Designing an antibody Fv against a CENP-V/GFA domain-containing protein

A phenylalanine on a beta strand is the landmark of this site on the target, a CENP-V/GFA domain-containing protein. Aliphatic side chains extend it into a hydrophobic patch, bordered by loops carrying lysines and aspartates.

The target sequence is: MEYKGSCHCGKISFVAQGELTEALSCNCSICQRKGSLLWFLPTDQVDISVQENALASYQFNKHVIDHHFCNTCGIHPYATGIDAKGKQMYAINIRCIDDLDLESIKINHFDGRSV

The starting Fv is: VH: EVQLVQSGAEVKKPGSSVKVSCKASGYTFTDYYMSWVRQAPGQGLEWMGVIYLKEDYINYAQKFQGRVTITADESTSTAYMELSSLRSEDTAVYYCARGQVPKEDEPPYWGQGTLVTVSS VL: NFMLTQPHSVSESPGKTVTISCTRSSGSIYLVDVQWYQQRPGSAPTTVIYENNKRPSGVPDRFSGSIDSSSNSASLTISGLKTEDEADYYCQSSAIFPAYFVFGGGTKLTVL

All structures and binding effects described here come from computation, not measurement. Numbering is sequential along each chain. Binder residues carry the prefix VH or VL, and unprefixed residues belong to the target.

At the start, VL I96 and VL F97 in CDR-L3 meet that phenylalanine, F40. CDR-H2 covers V64 and I82, and VL D33 forms a salt bridge with K85. Each variant is made from, and compared with, the best so far, called the working design.

1. The VL I96P variant is predicted to be a better binder than the starting Fv. Isoleucine at this CDR-L3 position reaches only F40, whereas proline lies against L24, F40 and F110. Its ring may shape the loop to fit this nonpolar patch. Hydrogen bonds also appear from VH N59 to K62, and from VL N1 and VL S26 to D111. This becomes the working design.

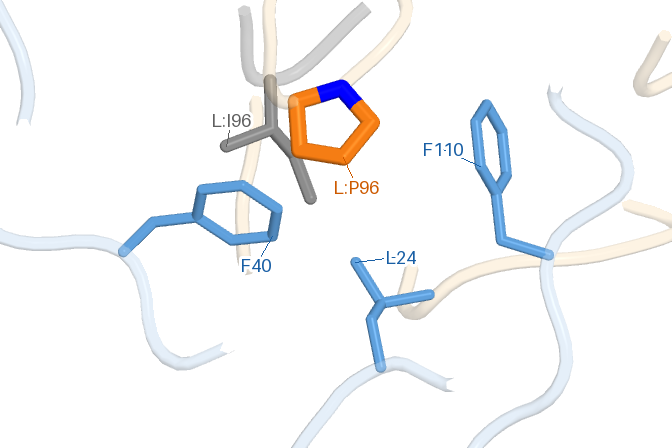
VL I96P, with the old side chain in gray, the new one in orange, and target residues L24, F40 and F110 in blue. In every panel, a dashed line is a polar contact in that particular model; the text counts only contacts that most of the models share.

2. VH E55D with VL Y30F and VL D33P is likely to be detrimental to binding. In CDR-H2, VH D55 still meets I82 and adds a hydrogen bond to Q88. CDR-L1, however, gives up the hydrogen bond from VL Y30 to E22 and the salt bridge from VL D33 to K85. These polar losses may outweigh the gain, though no single mutation can be blamed. None is kept.

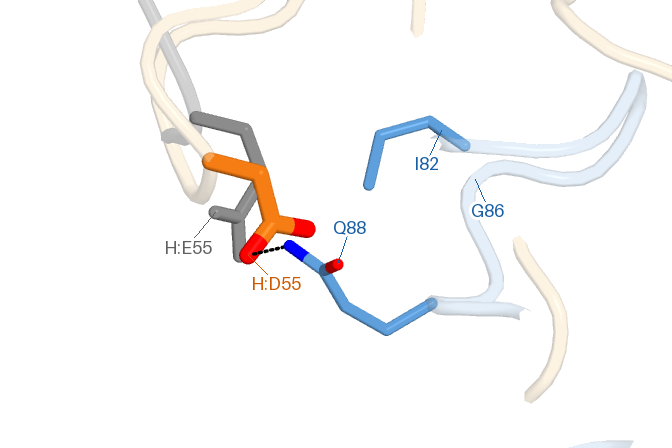
VH E55D with target residues I82, G86 and Q88.

3. Combining VL G27W, VL S28K and VL F97T produces looser predicted binding. In CDR-L1, tryptophan reaches L24, F40 and F110 but loses glycine's backbone hydrogen bond to H109, while lysine loses serine's bonds to E22 and N108. In CDR-L3, threonine bonds to the I82 backbone but lets go of I65, T80 and A91. The Fv shifts on the target, and the set is discarded.

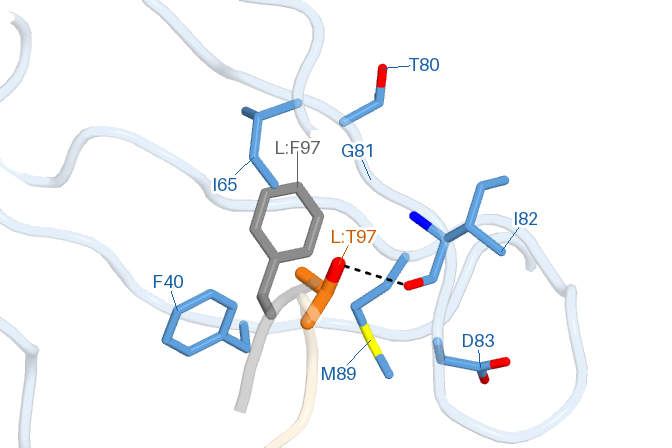
VL F97T with target residues including F40, I65, I82 and M89.

4. With VL S26Y and VL A99E, the complex is expected to form far less readily. In the working design, VL S26 in CDR-L1 touches F110 and bonds to the D111 backbone, while VL A99 in CDR-L3 pairs its backbone with that of I82. Such close approaches may leave little room for larger side chains, but the variant cannot be placed reliably enough to tell. Both mutations are dropped.

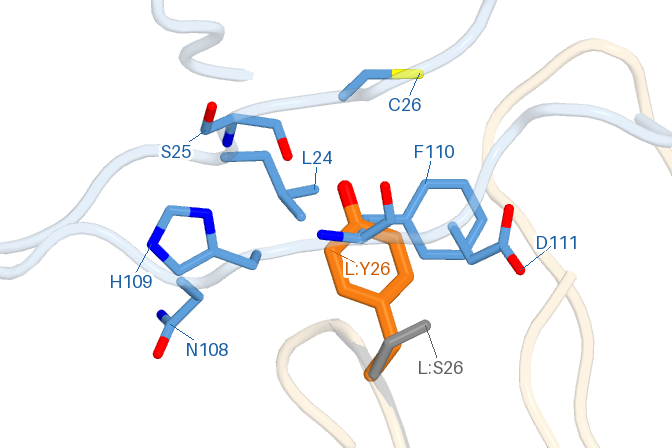
VL S26Y laid onto the working design's pose, with target residues including H109, F110 and D111.

5. The VH N59D variant is predicted to engage the target far less strongly than the working design. This CDR-H2 asparagine hydrogen-bonds to K62, so aspartate might seem a natural partner for the lysine. Yet no dependable structure emerges, and the contacts leave the loss unexplained. Asparagine stays.

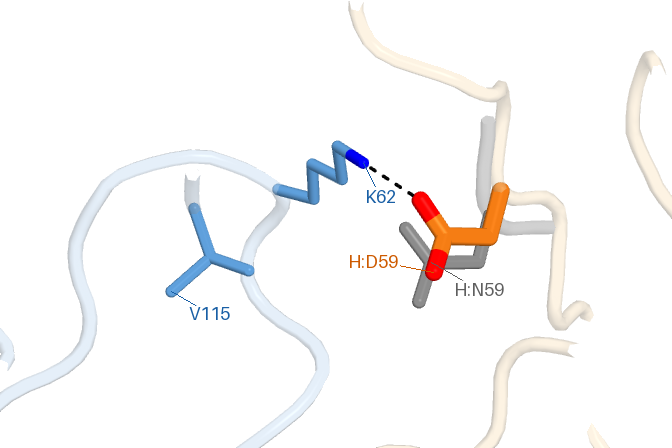
VH N59D with target residues K62 and V115.

6. The VH I58V variant is modelled as about as good a binder as the working design. Isoleucine at this CDR-H2 position only grazes V64, and valine makes no lasting contact, so the missing methyl group probably matters little. A salt bridge from VL E51 to K85 also disappears without evident cost. The working design is unchanged.

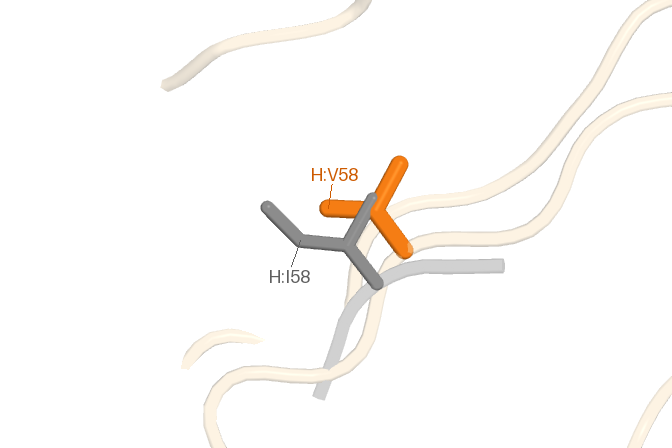
VH I58V, with no target residue near enough to be drawn.

7. VH N59K is likely to be highly detrimental to binding. It puts a positive charge where asparagine bonds to K62, and the binding arrangement becomes uncertain. Repulsion cannot explain both this result and the aspartate one, so the position may need a compact, neutral side chain. The mutation is dropped.

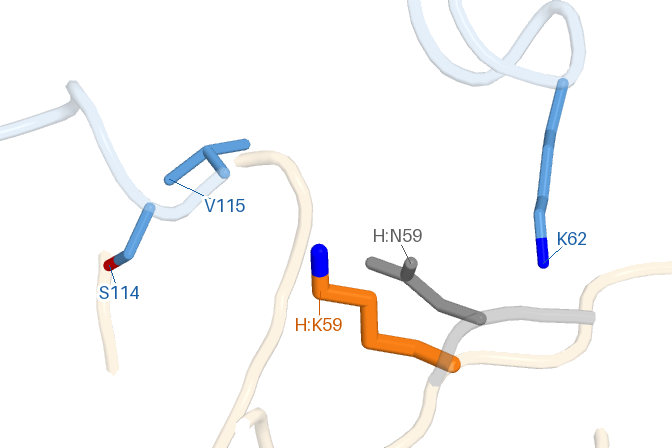
VH N59K with target residues K62, S114 and V115.

8. Pairing VL E51Q with VL P96M produces much looser computed binding. Glutamine removes the CDR-L2 charge that pairs with K85, and flexible methionine replaces the ring lying against L24, F40 and F110. Either could contribute, and there is no trustworthy structure to consult. Neither is kept.

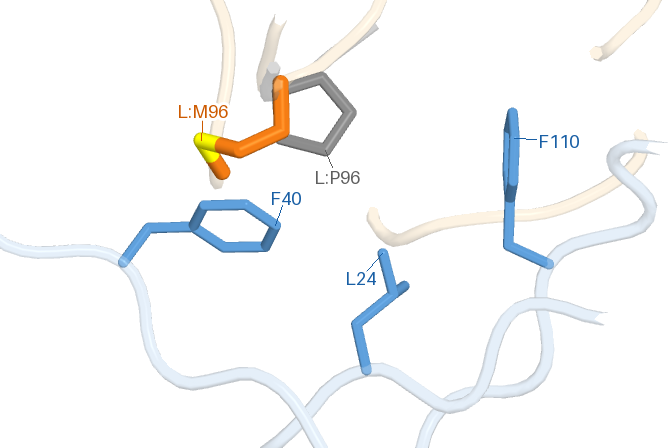
VL P96M with target residues L24, F40 and F110.

9. If the binder takes on VL P96L and VL Y100H, the complex is predicted to form far less readily. Leucine removes proline's constraint on CDR-L3, and histidine puts a smaller, more polar ring where tyrosine rests on S114 and V115. The new contacts cannot be assigned with confidence, and the pair is set aside.

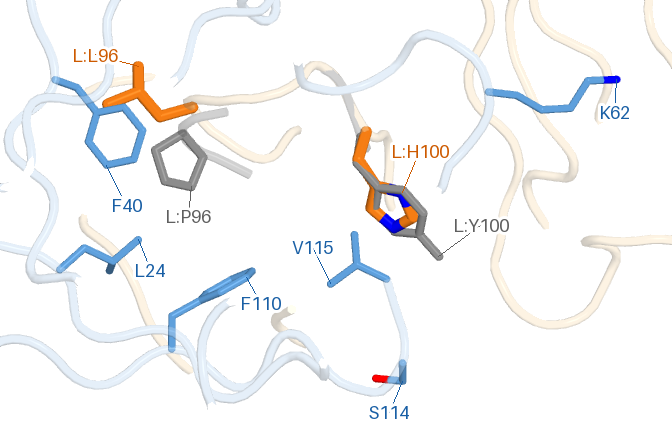
VL P96L and VL Y100H with target residues including F40, F110, S114 and V115.

10. The VL Y100F variant is expected to engage the target less strongly. Phenylalanine keeps the contact with V115 but loses S114, which suggests that the tyrosine hydroxyl helps seat CDR-L3 against this partly polar loop. Elsewhere, VH Q65 parts from K62 and VL Y30 from E22. Tyrosine stays.

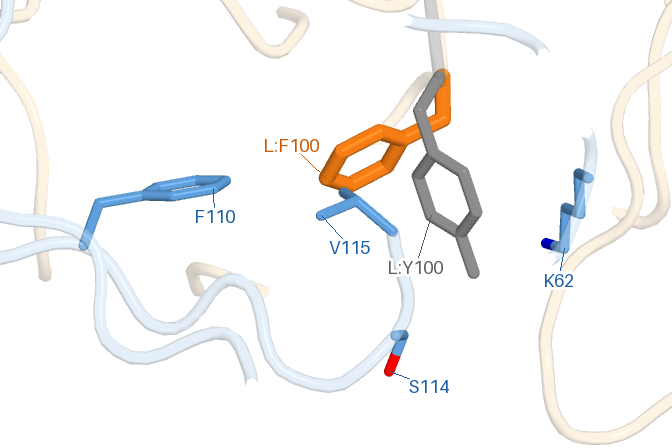
VL Y100F with target residues K62, F110, S114 and V115.

11. The VL P98I variant is predicted to be a far better binder. Isoleucine at this CDR-L3 position retains I65 and V115 but loses V64, so its own contacts do not explain the gain. The interface may instead settle differently: VH Y57 now meets I82, VH N59 trades its bond to K62 for contact with V64, and VL L31 reaches F40. This becomes the working design.

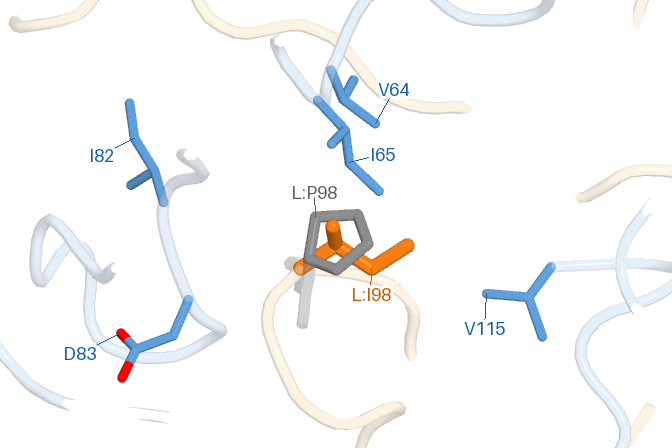
VL P98I with target residues including V64, I65 and V115.

12. Together, VH Y33L, VH V101P and VL F97L are likely to be roughly neutral for binding. In CDR-H1, leucine keeps A84 and K85 but loses tyrosine's hydrogen bond to the D83 backbone. In CDR-H3, proline brushes K85 just as valine does. VL L97 covers less of the strands than phenylalanine, while CDR-L3 gains backbone hydrogen bonds to I82. Gains and losses may cancel, and the set is not adopted.

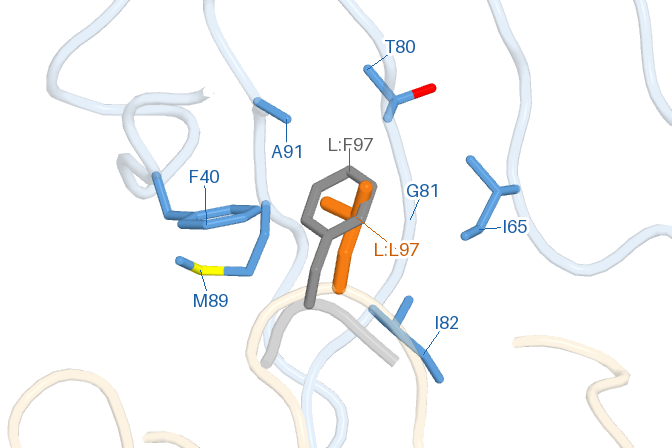
VL F97L with target residues including F40, I65, I82 and A91.

13. VL F97L alone produces much looser predicted binding. Leucine gains a backbone bond to I82 but loses the aromatic ring's contacts with A79, Y90 and A91, so in this setting it seems to fill the patch poorly. By comparison, the two VH mutations of design 12 appear jointly to offset that cost. The working design stands.

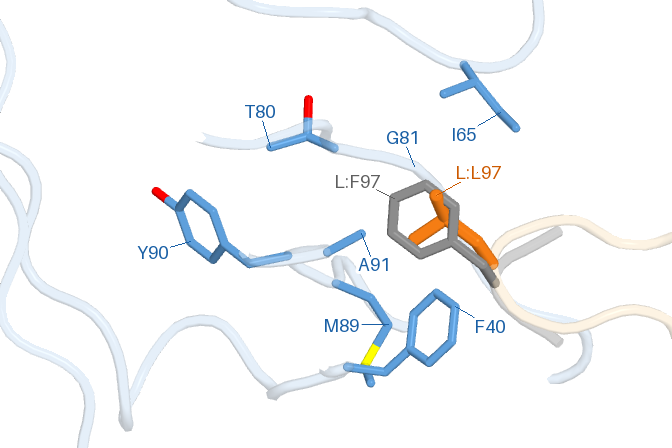
VL F97L with target residues including F40, M89, Y90 and A91.

14. With VH Y33N, VL A95L and VL A99R, the complex is expected to form far less readily. Asparagine only skims A84, where tyrosine lies along D83 to G86. In CDR-L3, leucine reaches F110, but arginine gains no firm contact. The Fv shifts and CDR-H2 loses contacts with I82, G86 and Q88, perhaps because of the added bulk in CDR-L3. All three are discarded.

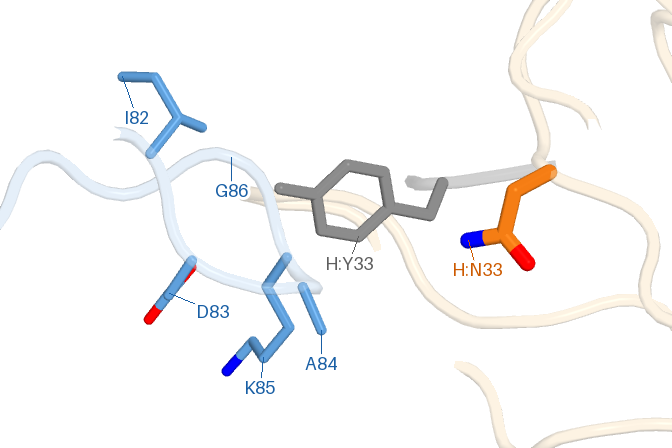
VH Y33N with target residues I82 through G86.

15. The variant carrying VH Y33L and the reversion VL I98P is predicted to engage the target more strongly. Leucine gives up the bond to D83 and sits only lightly on D83 to G86, while proline meets I65 and V115 as isoleucine does. New contacts join VH E55 to Q88, VL E51 to K85 and VL A95 to V115. Given design 11, the preference at VL 98 may depend on the residue at VH 33, although VH Y33L is never tested alone. Both mutations enter the working design.

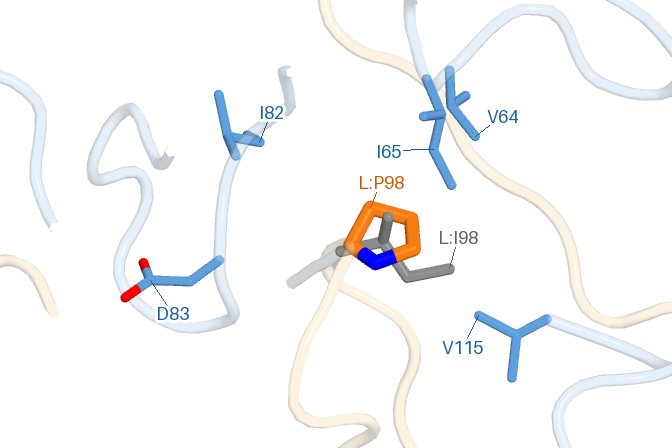
VL I98P with target residues including V64, I65 and V115.

16. The variant with VH K103D, VL Y30T and VL F97L is computed to be a better binder. Neither VH 103 in CDR-H3 nor VL 30 in CDR-L1 holds a persistent contact before or after, though an acidic CDR-H3 could suit the loop bearing K85. VL L97 keeps F40, I65, G81 and M89 and exchanges T80 and A91 for I82 and D83, while VL L31 regains F40. Leucine thus seems acceptable in this setting, but the credit cannot be divided. All three are carried forward.

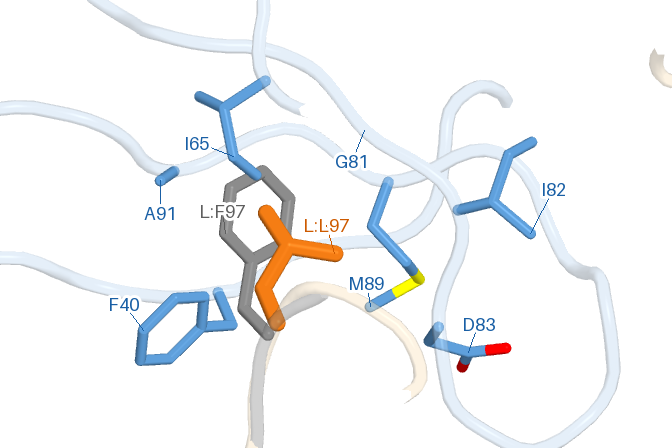
VL F97L with target residues including F40, I65, I82 and D83.

17. VL P98V is likely to be detrimental to binding. Valine keeps V64 and I65 and gains a backbone hydrogen bond with I82, but loses V115. Nearby, VL A95 also leaves V115 and VL P96 leaves F110. Since isoleucine does well here in design 11, the cause is probably the fit of this particular loop rather than a strict need for proline. The mutation is not kept.

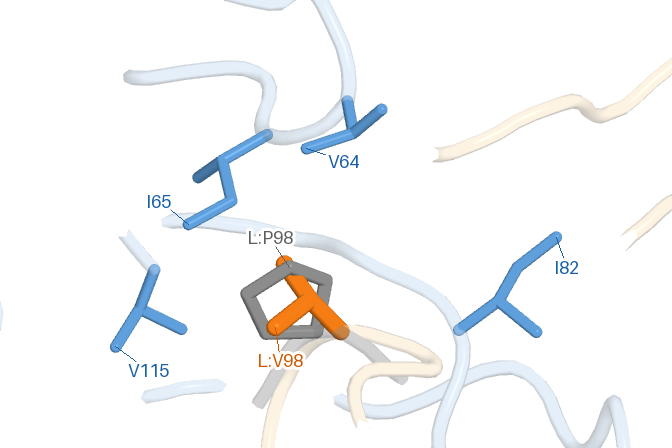
VL P98V with target residues V64, I65, I82 and V115.

The best overall is design 16, which has a confidently modelled interface and is predicted to bind far better than the start. It carries VH Y33L, VH K103D, VL Y30T, VL I96P and VL F97L.

Its sequence is: VH: EVQLVQSGAEVKKPGSSVKVSCKASGYTFTDYLMSWVRQAPGQGLEWMGVIYLKEDYINYAQKFQGRVTITADESTSTAYMELSSLRSEDTAVYYCARGQVPDEDEPPYWGQGTLVTVSS VL: NFMLTQPHSVSESPGKTVTISCTRSSGSITLVDVQWYQQRPGSAPTTVIYENNKRPSGVPDRFSGSIDSSSNSASLTISGLKTEDEADYYCQSSAPLPAYFVFGGGTKLTVL

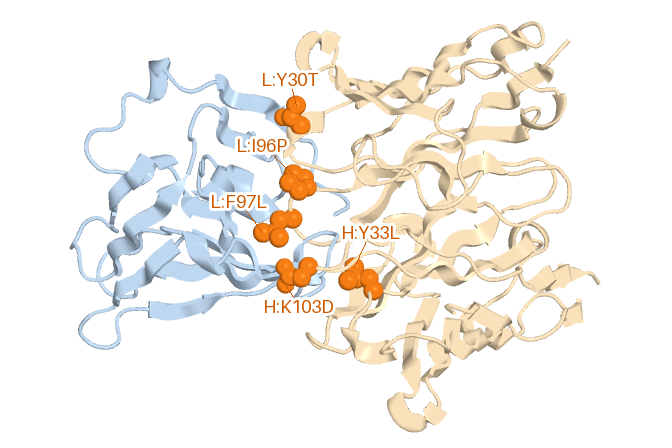
The final complex, with the target in pale blue, the binder in pale orange, and side chains that differ from the start as orange spheres.

For this target, the predictions favor a largely hydrophobic CDR-L3 at the heart of the interface. That means proline at VL 96 against F40 and F110, a sizeable nonpolar residue at VL 97 against F40, I65 and M89, and tyrosine at VL 100 against S114 and V115. The choice of phenylalanine or leucine at VL 97, and of proline or isoleucine at VL 98, appears to depend on the other loops, so these positions are best judged in combination.

Around that core, the favored designs keep VH Y52 and VH Y57 on I82, neutral asparagine at VH 59, and acidic VL D33 and VL E51 beside K85. They also keep small residues at VL 26, VL 27 and VL 99, where the binder bonds to the target's backbone, although larger ones are tested only alongside other mutations. The predictions argue against a charge of either sign at VH 59, against removing the hydroxyl of VL Y100, and against assuming that a new hydrogen bond will repay lost hydrophobic contact.